Designing a minibinder against a Paenibacillus alvei transglycosylase

This site on the Paenibacillus alvei transglycosylase poses two chemical problems at once. Its strands expose backbone groups beside aromatic and aliphatic side chains, while its helical region mixes small nonpolar patches with many lysines. A 93-residue minibinder must complement both surfaces. Nothing here is measured in a laboratory: the structures and the effect of every change are computed.

Target sequence: MNCTCNQCKHEFDIDVQSRVLFDDVEEMYFTCPKCSEHYRVTVSNTDIRKKIKQIQKATADGNVNRMKKLKKQVNKMVEDLKEEVKNHG

Starting binder sequence: NDEDDEEEEEDREILLELFSEFLSALSKGEISAVELVENIEPILDFYRRTGLSYSEFIKELREVDGYDARVKEAAEELFQLVFENNGLNFFFF

In silico complex, binder last:
Amino acid sequence: MNCTCNQCKHEFDIDVQSRVLFDDVEEMYFTCPKCSEHYRVTVSNTDIRKKIKQIQKATADGNVNRMKKLKKQVNKMVEDLKEEVKNHG
Amino acid sequence: NDEDDEEEEEDREILLELFSEFLSALSKGEISAVELVENIEPILDFYRRTGLSYSEFIKELREVDGYDARVKEAAEELFQLVFENNGLNFFFF
Repeated sequence: MNCTCNQCKHEFDIDVQSRVLFDDVEEMYFTCPKCSEHYRVTVSNTDIRKKIKQIQKATADGNVNRMKKLKKQVNKMVEDLKEEVKNHG
Repeated sequence: NDEDDEEEEEDREILLELFSEFLSALSKGEISAVELVENIEPILDFYRRTGLSYSEFIKELREVDGYDARVKEAAEELFQLVFENNGLNFFFF
């Protein structure tokens, strides 16, 4: 998977990595190999991963209303987590 | 409440086109790093909405204009990316 760095215009194949930021919060990211510019793909925590599994179960059970409710909760949880991560440091 | 299904069906078609367009650009190396990261979360959110297995999702993509082996390979790379993120992999199976 290839992209162009916005900072230095270097073309590179992305190498996605994960790291624990704090507690149970993980970041999925990649960096430009030339200039080290950091690109965050997403963040997650244990509660988000648990909700995603609940979405899968609700989908398999045909419980459309629960599936939709859980998806909205996950989207909000991810947005709140992104803000928490931004303020943490 | 099933009354929103028709709106989700229309949103699904629009999102499938956007996803195919993104995959096509990705397969050609025409994506900046910012464009890549800005599209991943909407695509994951879209995929979560569908509830499709990977094989079902690829079947839907085959119906979109411009599908080819490069788009399929880009989807497989994105799938591998999501699989390595432990919280998201079940949406592709």

Each trial is compared with the incumbent, the best design so far. Substituted residues always belong to the binder.

1. Ala33 to Val with Arg48 to Phe makes a far poorer predicted binder. No reliable complex emerges. In the starting design, Ala33 in helix 2 hydrogen-bonds through its backbone to target Thr4 and Asn6 and rests against Phe30 and Tyr39, while Arg48 hydrogen-bonds to target Asn75. Branched valine may crowd the first site, but either substitution could be responsible.

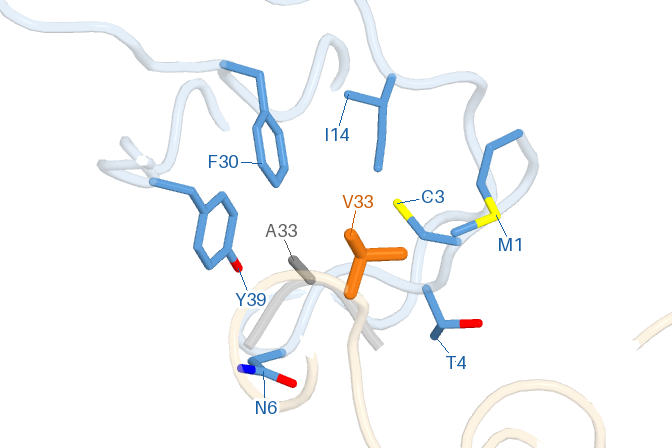
Ala33 to Val near target Thr4, Asn6, Phe30 and Tyr39, with the old side chain gray, the new one orange and target residues blue. Only one of the repeated predictions is pictured each time, with dashes for its possible hydrogen bonds; some don't hold up in repeat predictions, and the text doesn't count them.

2. With Arg48 to Leu and Gly51 to Ser, the modelled interface improves. Leu48, in helix 2, trades arginine's hydrogen bond and Lys71 contact for packing against target Val74 and Asn75. Loop residue Ser51 reaches target Lys68, and binder Thr50 gains a backbone hydrogen bond to Lys71, although contacts with target Val41 and Thr42 disappear. Removing a positive charge beside lysines plausibly helps. This design becomes the incumbent.

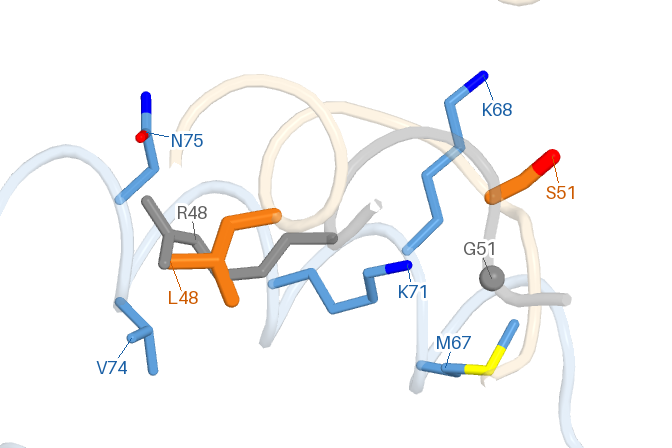
Arg48 to Leu and Gly51 to Ser near target Lys68, Lys71, Val74 and Asn75, with the old binder laid onto the new pose.

3. Ser32 to Tyr and Phe90 to Val leave the score essentially level. Tyr32 replaces a hydrogen bond to target Asn6 with packing on Thr4 and Asn6. Val90 still touches target Gln56 but loses Ile55. Both loop changes may be tolerated, or they may offset each other. The incumbent stays.

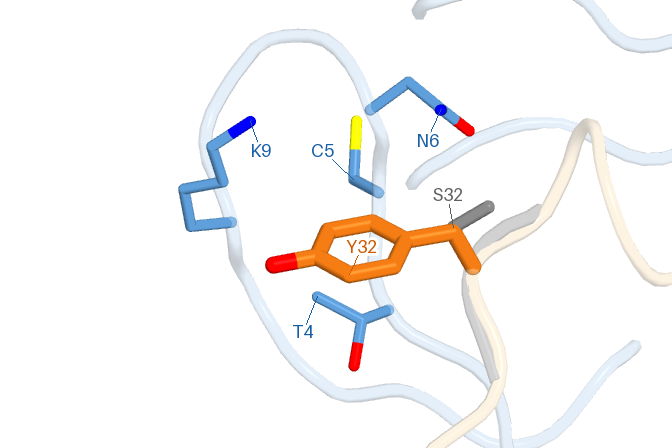
Ser32 to Tyr beside target Thr4 and Asn6.

4. Glu10 to Arg together with Asn85 to Met gives a better predicted binder. In helix 4, Asn85 packs only on target Met28, whereas the flexible, nonpolar methionine also covers Val16 and Gln17. Position 10 makes no lasting contact in either form, so the wider packing is the likelier explanation, though it is not isolated. Both substitutions are kept.

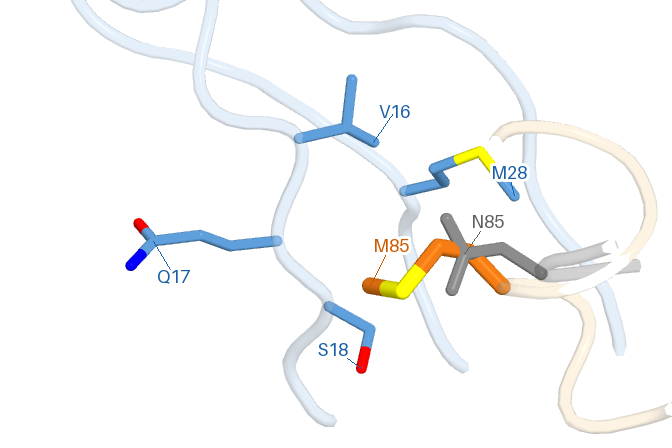
Asn85 to Met beside target Val16, Gln17 and Met28.

5. After Ile31 to Gln and Phe93 to Gln, the modelled interface deteriorates. Loop residue 31 retains its backbone hydrogen bond with target Thr4 but stops packing on Cys3, which probably suits a nonpolar neighbour. Binder Phe22 picks up target Met1, and residue 93 has no persistent contact before or after. The pair is dropped.

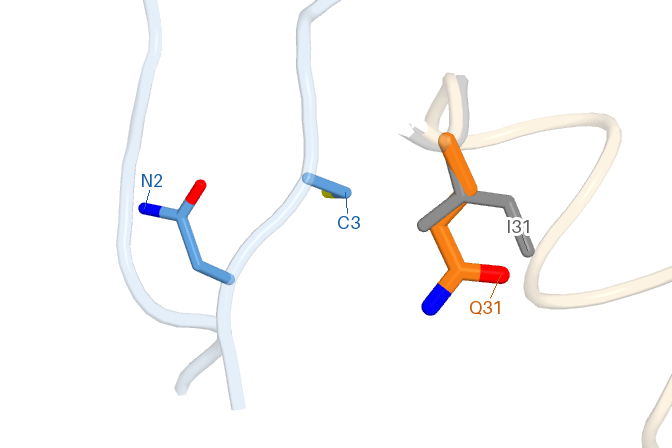
Ile31 to Gln near target Asn2 and Cys3.

6. The variant carrying Leu26 to Tyr and Phe93 to Asn is markedly inferior by the score. Its placement on the target is uncertain. Leu26 in helix 1 packs against target Met1, where a larger, hydroxyl-bearing ring may fit badly. Phe93 has no stable contact to lose, although this is another setback that includes its replacement.

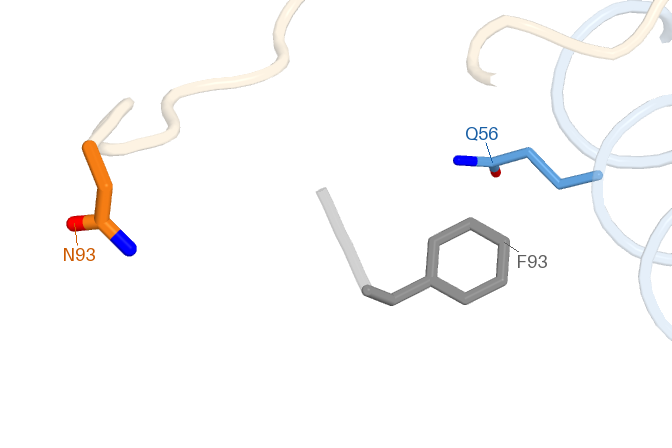
Phe93 to Asn near target Gln56, with the variant laid onto the earlier pose.

7. Combining Val34 to Phe with Tyr47 to Val yields a poorer predicted binder. Both helix 2 positions lose packing: residue 34 against target Asn6 and Tyr39, and residue 47 against Lys71. Phe34 keeps the backbone hydrogen bond to Asn6, but Val47 loses the one to Lys71. Binder Val82 also leaves target Met28. Valine is probably too short to lie along the lysine as tyrosine does.

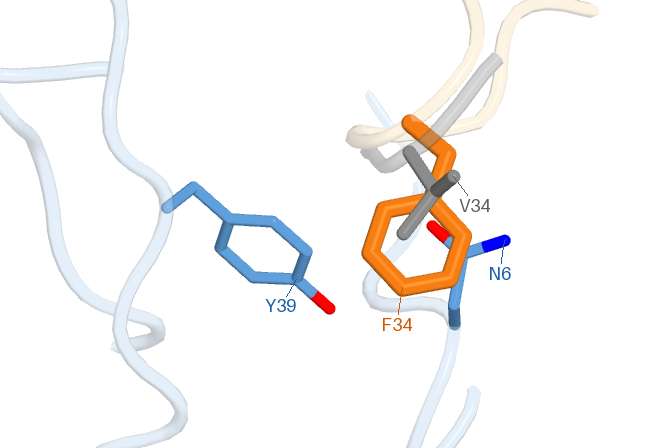
Val34 to Phe beside target Asn6 and Tyr39.

8. Tyr47 to Glu and Leu88 to Val make the modelled interface deteriorate sharply. The binder shifts, gaining contacts with target Met1. Glu47 keeps the backbone hydrogen bond to target Lys71 without the packing, and binder Leu52 loses its own bond to that lysine. Loop residue 88 moves from target Ile52 to Gln56. An opposite charge appears not to replace the ring, although the lost Ile52 contact could matter as much.

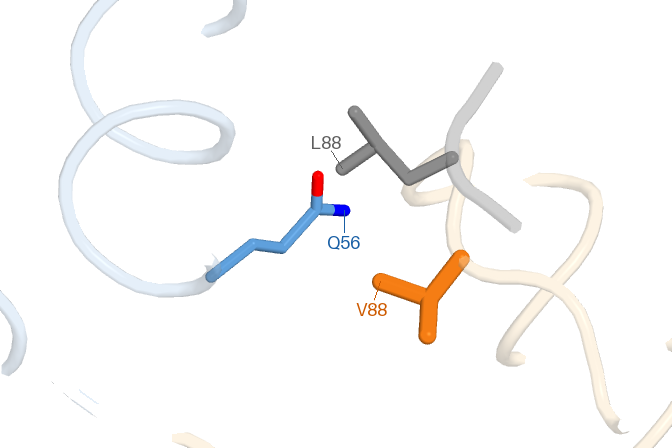
Leu88 to Val near target Gln56, with the old binder laid onto the new pose.

9. Ser32 to Glu paired with Ala75 to Glu is far inferior by the score. Glu32 keeps the hydrogen bond to target Asn6 and adds a salt bridge with Lys9, while position 75 in helix 4 loses a faint contact with Met1. The binder moves, separating its Tyr47 from target Lys71 and its Leu48 from Val74. These losses seem to outweigh the new ion pair.

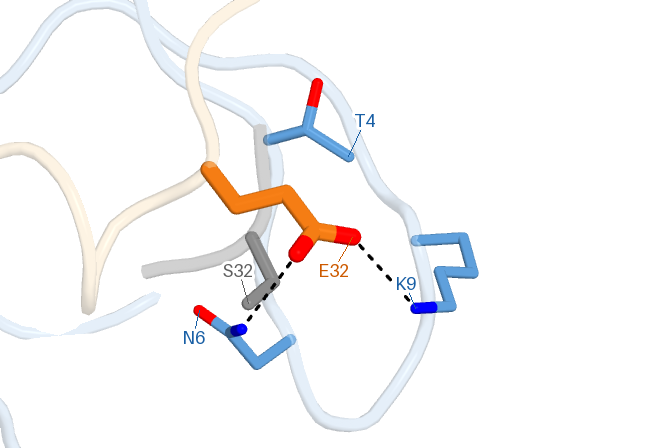
Ser32 to Glu near target Thr4, Asn6 and Lys9.

10. With Asp45 to Tyr and Ser51 to Phe, the design is a much poorer predicted binder. No dependable pose is found. In the incumbent, Asp45 in helix 2 forms a salt bridge with target Lys82 near the like-charged Glu79, and Ser51 grazes Met67, Lys68 and Lys71. Either ring may be too bulky for its position.

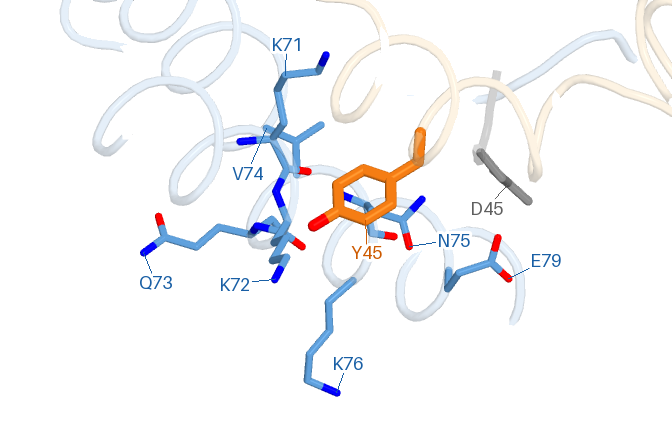
Asp45 to Tyr near target Asn75 and Glu79, with the variant laid onto the earlier pose.

11. The modelled interface deteriorates severely with Leu36 to Phe and Ser53 to Glu. The complex cannot be placed with confidence. Leu36 in helix 2 fits among target Met1, Cys3, Ile14 and Phe30, a nonpolar pocket that a rigid ring may overfill. Loop residue Ser53 only skims target Thr59 and Met67, but adding charge there could also contribute.

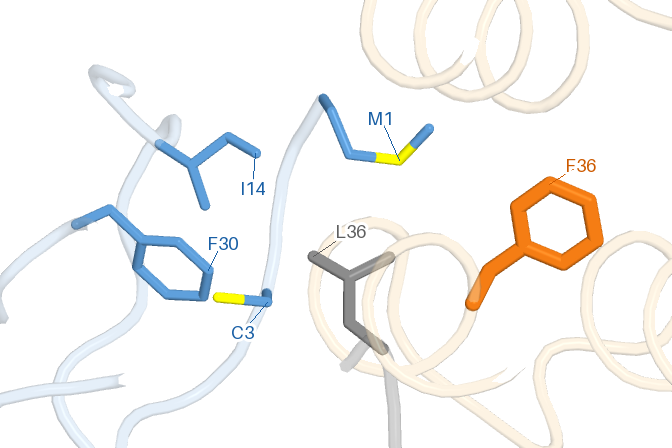
Leu36 to Phe among target Met1, Cys3, Ile14 and Phe30, with the variant laid onto the earlier pose.

12. Asp45 to Glu and Asn86 to Leu produce a design superior by the score. In helix 4, Leu86 packs on target Met28 and Thr42, which asparagine only brushes, and binder Phe90 gains contact with target Ile55. Glu45 loses the salt bridge to target Lys82 and remains near Glu79, so the added nonpolar packing is the more plausible source of the gain. The pair enters the incumbent.

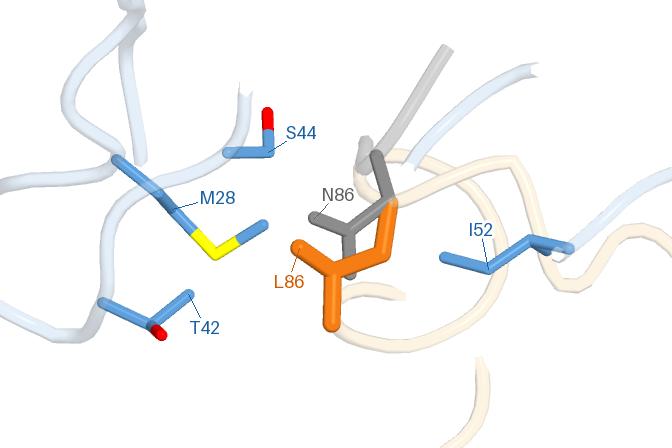
Asn86 to Leu near target Met28, Thr42, Ser44 and Ile52.

13. Val34 to Gln alongside Glu73 to Arg gives a better predicted binder. Gln34 preserves the backbone hydrogen bond to target Asn6 but gives up packing on Asn6 and Tyr39. Position 73 in helix 4 stays out of regular contact. The contacts do not explain the improvement. Both substitutions are carried forward.

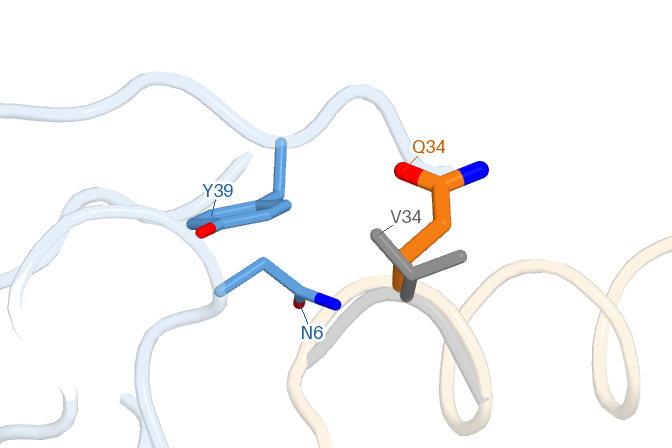
Val34 to Gln beside target Asn6 and Tyr39.

14. Under Ser32 to Gly and Arg49 to Tyr, the modelled interface deteriorates greatly. Gly32 loses the hydrogen bond to target Asn6, position 49 in helix 2 remains marginal, and binder Phe90 detaches from target Gln56 and Thr59. Tyr32 also lacks that bond in trial 3 with no net penalty, so loop flexibility from glycine, or the change at 49, may matter more.

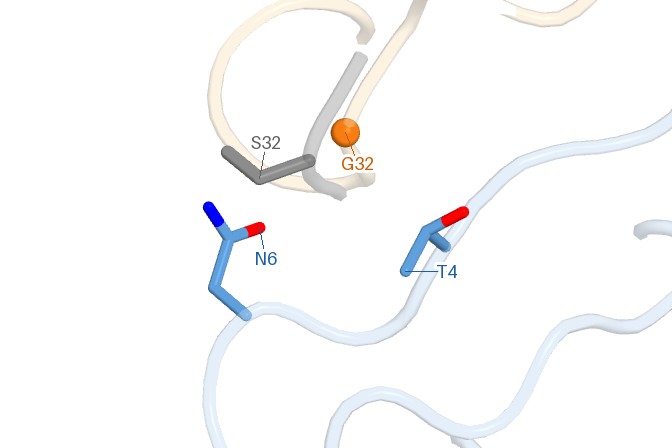
Ser32 to Gly beside target Thr4 and Asn6.

15. Leu48 to Asp with Val82 to Phe is substantially inferior by the score. Short, charged Asp48 makes only glancing contact where leucine packs on target Lys71, Val74 and Asn75. Phe82 in helix 4 gains packing on target Val16, Met28 and Val41, but binder Leu36 loses Met1 and Cys3. The aspartate may suit the valine patch poorly, and the new ring may displace neighbouring contacts.

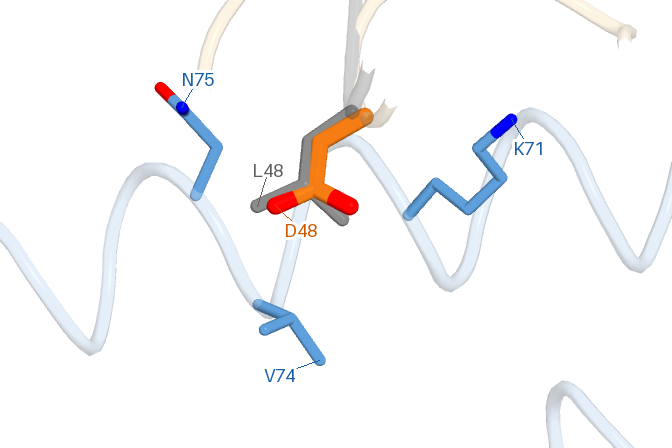
Leu48 to Asp near target Lys71, Val74 and Asn75.

16. Ala33 to Pro and Phe90 to Trp result in a far poorer predicted binder. Pro33 touches more of the target, including Cys3, Cys5 and Phe12, but loses the backbone hydrogen bonds to Thr4 and Asn6. Proline has no amide hydrogen to donate. Trp90 also abandons target Ile55, Gln56 and Thr59, so either loss could account for the decline.

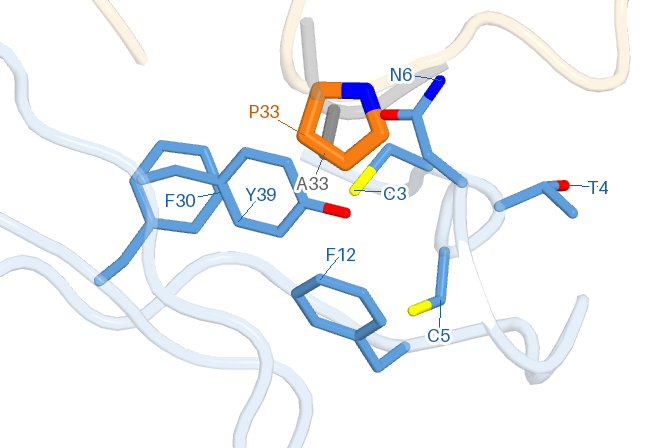
Ala33 to Pro among target Cys3, Thr4, Cys5, Asn6, Phe12, Phe30 and Tyr39.

17. With Ala33 to Leu and Phe90 to Leu, the modelled interface deteriorates drastically. No credible arrangement is predicted. Valine at 90 accompanies no net loss in trial 3, whereas every larger residue tried at 33 accompanies a large one. Crowding against target Phe30 and Tyr39 is therefore the likelier cause, although position 33 is never changed alone.

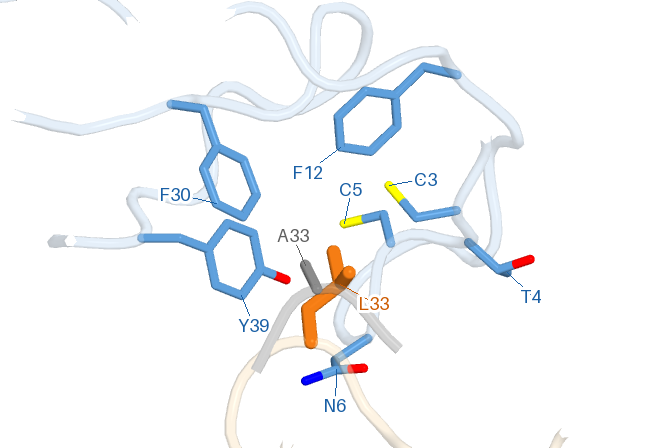
Ala33 to Leu among target Thr4, Asn6, Phe30 and Tyr39.

The best design is the incumbent from trial 13, a far better predicted binder than the start, with a confidently modelled interface. It carries Glu10 to Arg, Val34 to Gln, Asp45 to Glu, Arg48 to Leu, Gly51 to Ser, Glu73 to Arg, Asn85 to Met and Asn86 to Leu.

Final binder sequence: NDEDDEEEERDREILLELFSEFLSALSKGEISAQELVENIEPILEFYLRTSLSYSEFIKELREVDGYDARVKRAAEELFQLVFEMLGLNFFFF

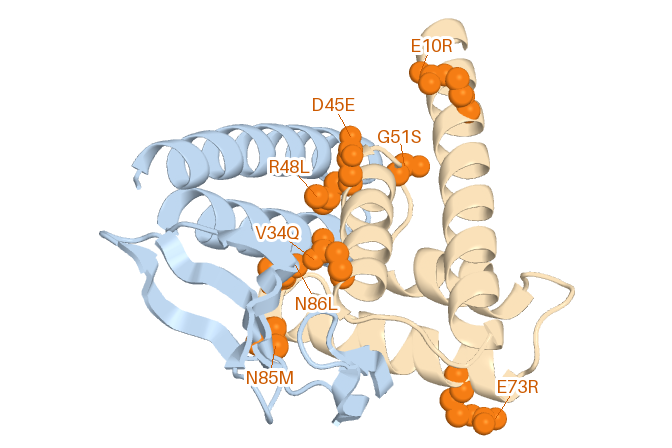
The final complex, with the target pale blue, the binder pale orange and side chains that differ from the start as orange spheres.

Because every trial pairs two substitutions, preferences at single positions are inferences. At the target's strands, the predictions favor backbone hydrogen bonds from binder residues 31, 33 and 34 to Thr4 and Asn6, with a small alanine at 33. They also favor aliphatic Leu26, Ile31 and Leu36 against the patch formed by target Met1, Cys3, Ile14 and Phe30, and nonpolar Met85 and Leu86 around target Met28.

On the helical surface, the predictions favor binder Tyr47 along target Lys71, Leu48 against Val74, and a small residue at 51 in the loop whose backbone bonds to Lys71. Binder Leu88 and Phe90 cover target Ile52, Ile55 and Gln56. The changes to avoid are added bulk at 33 or 36, proline at 33, and acidic residues in place of the packing side chains at 47 and 48. An extra contact or salt bridge is not expected to help if it comes at the cost of these anchors.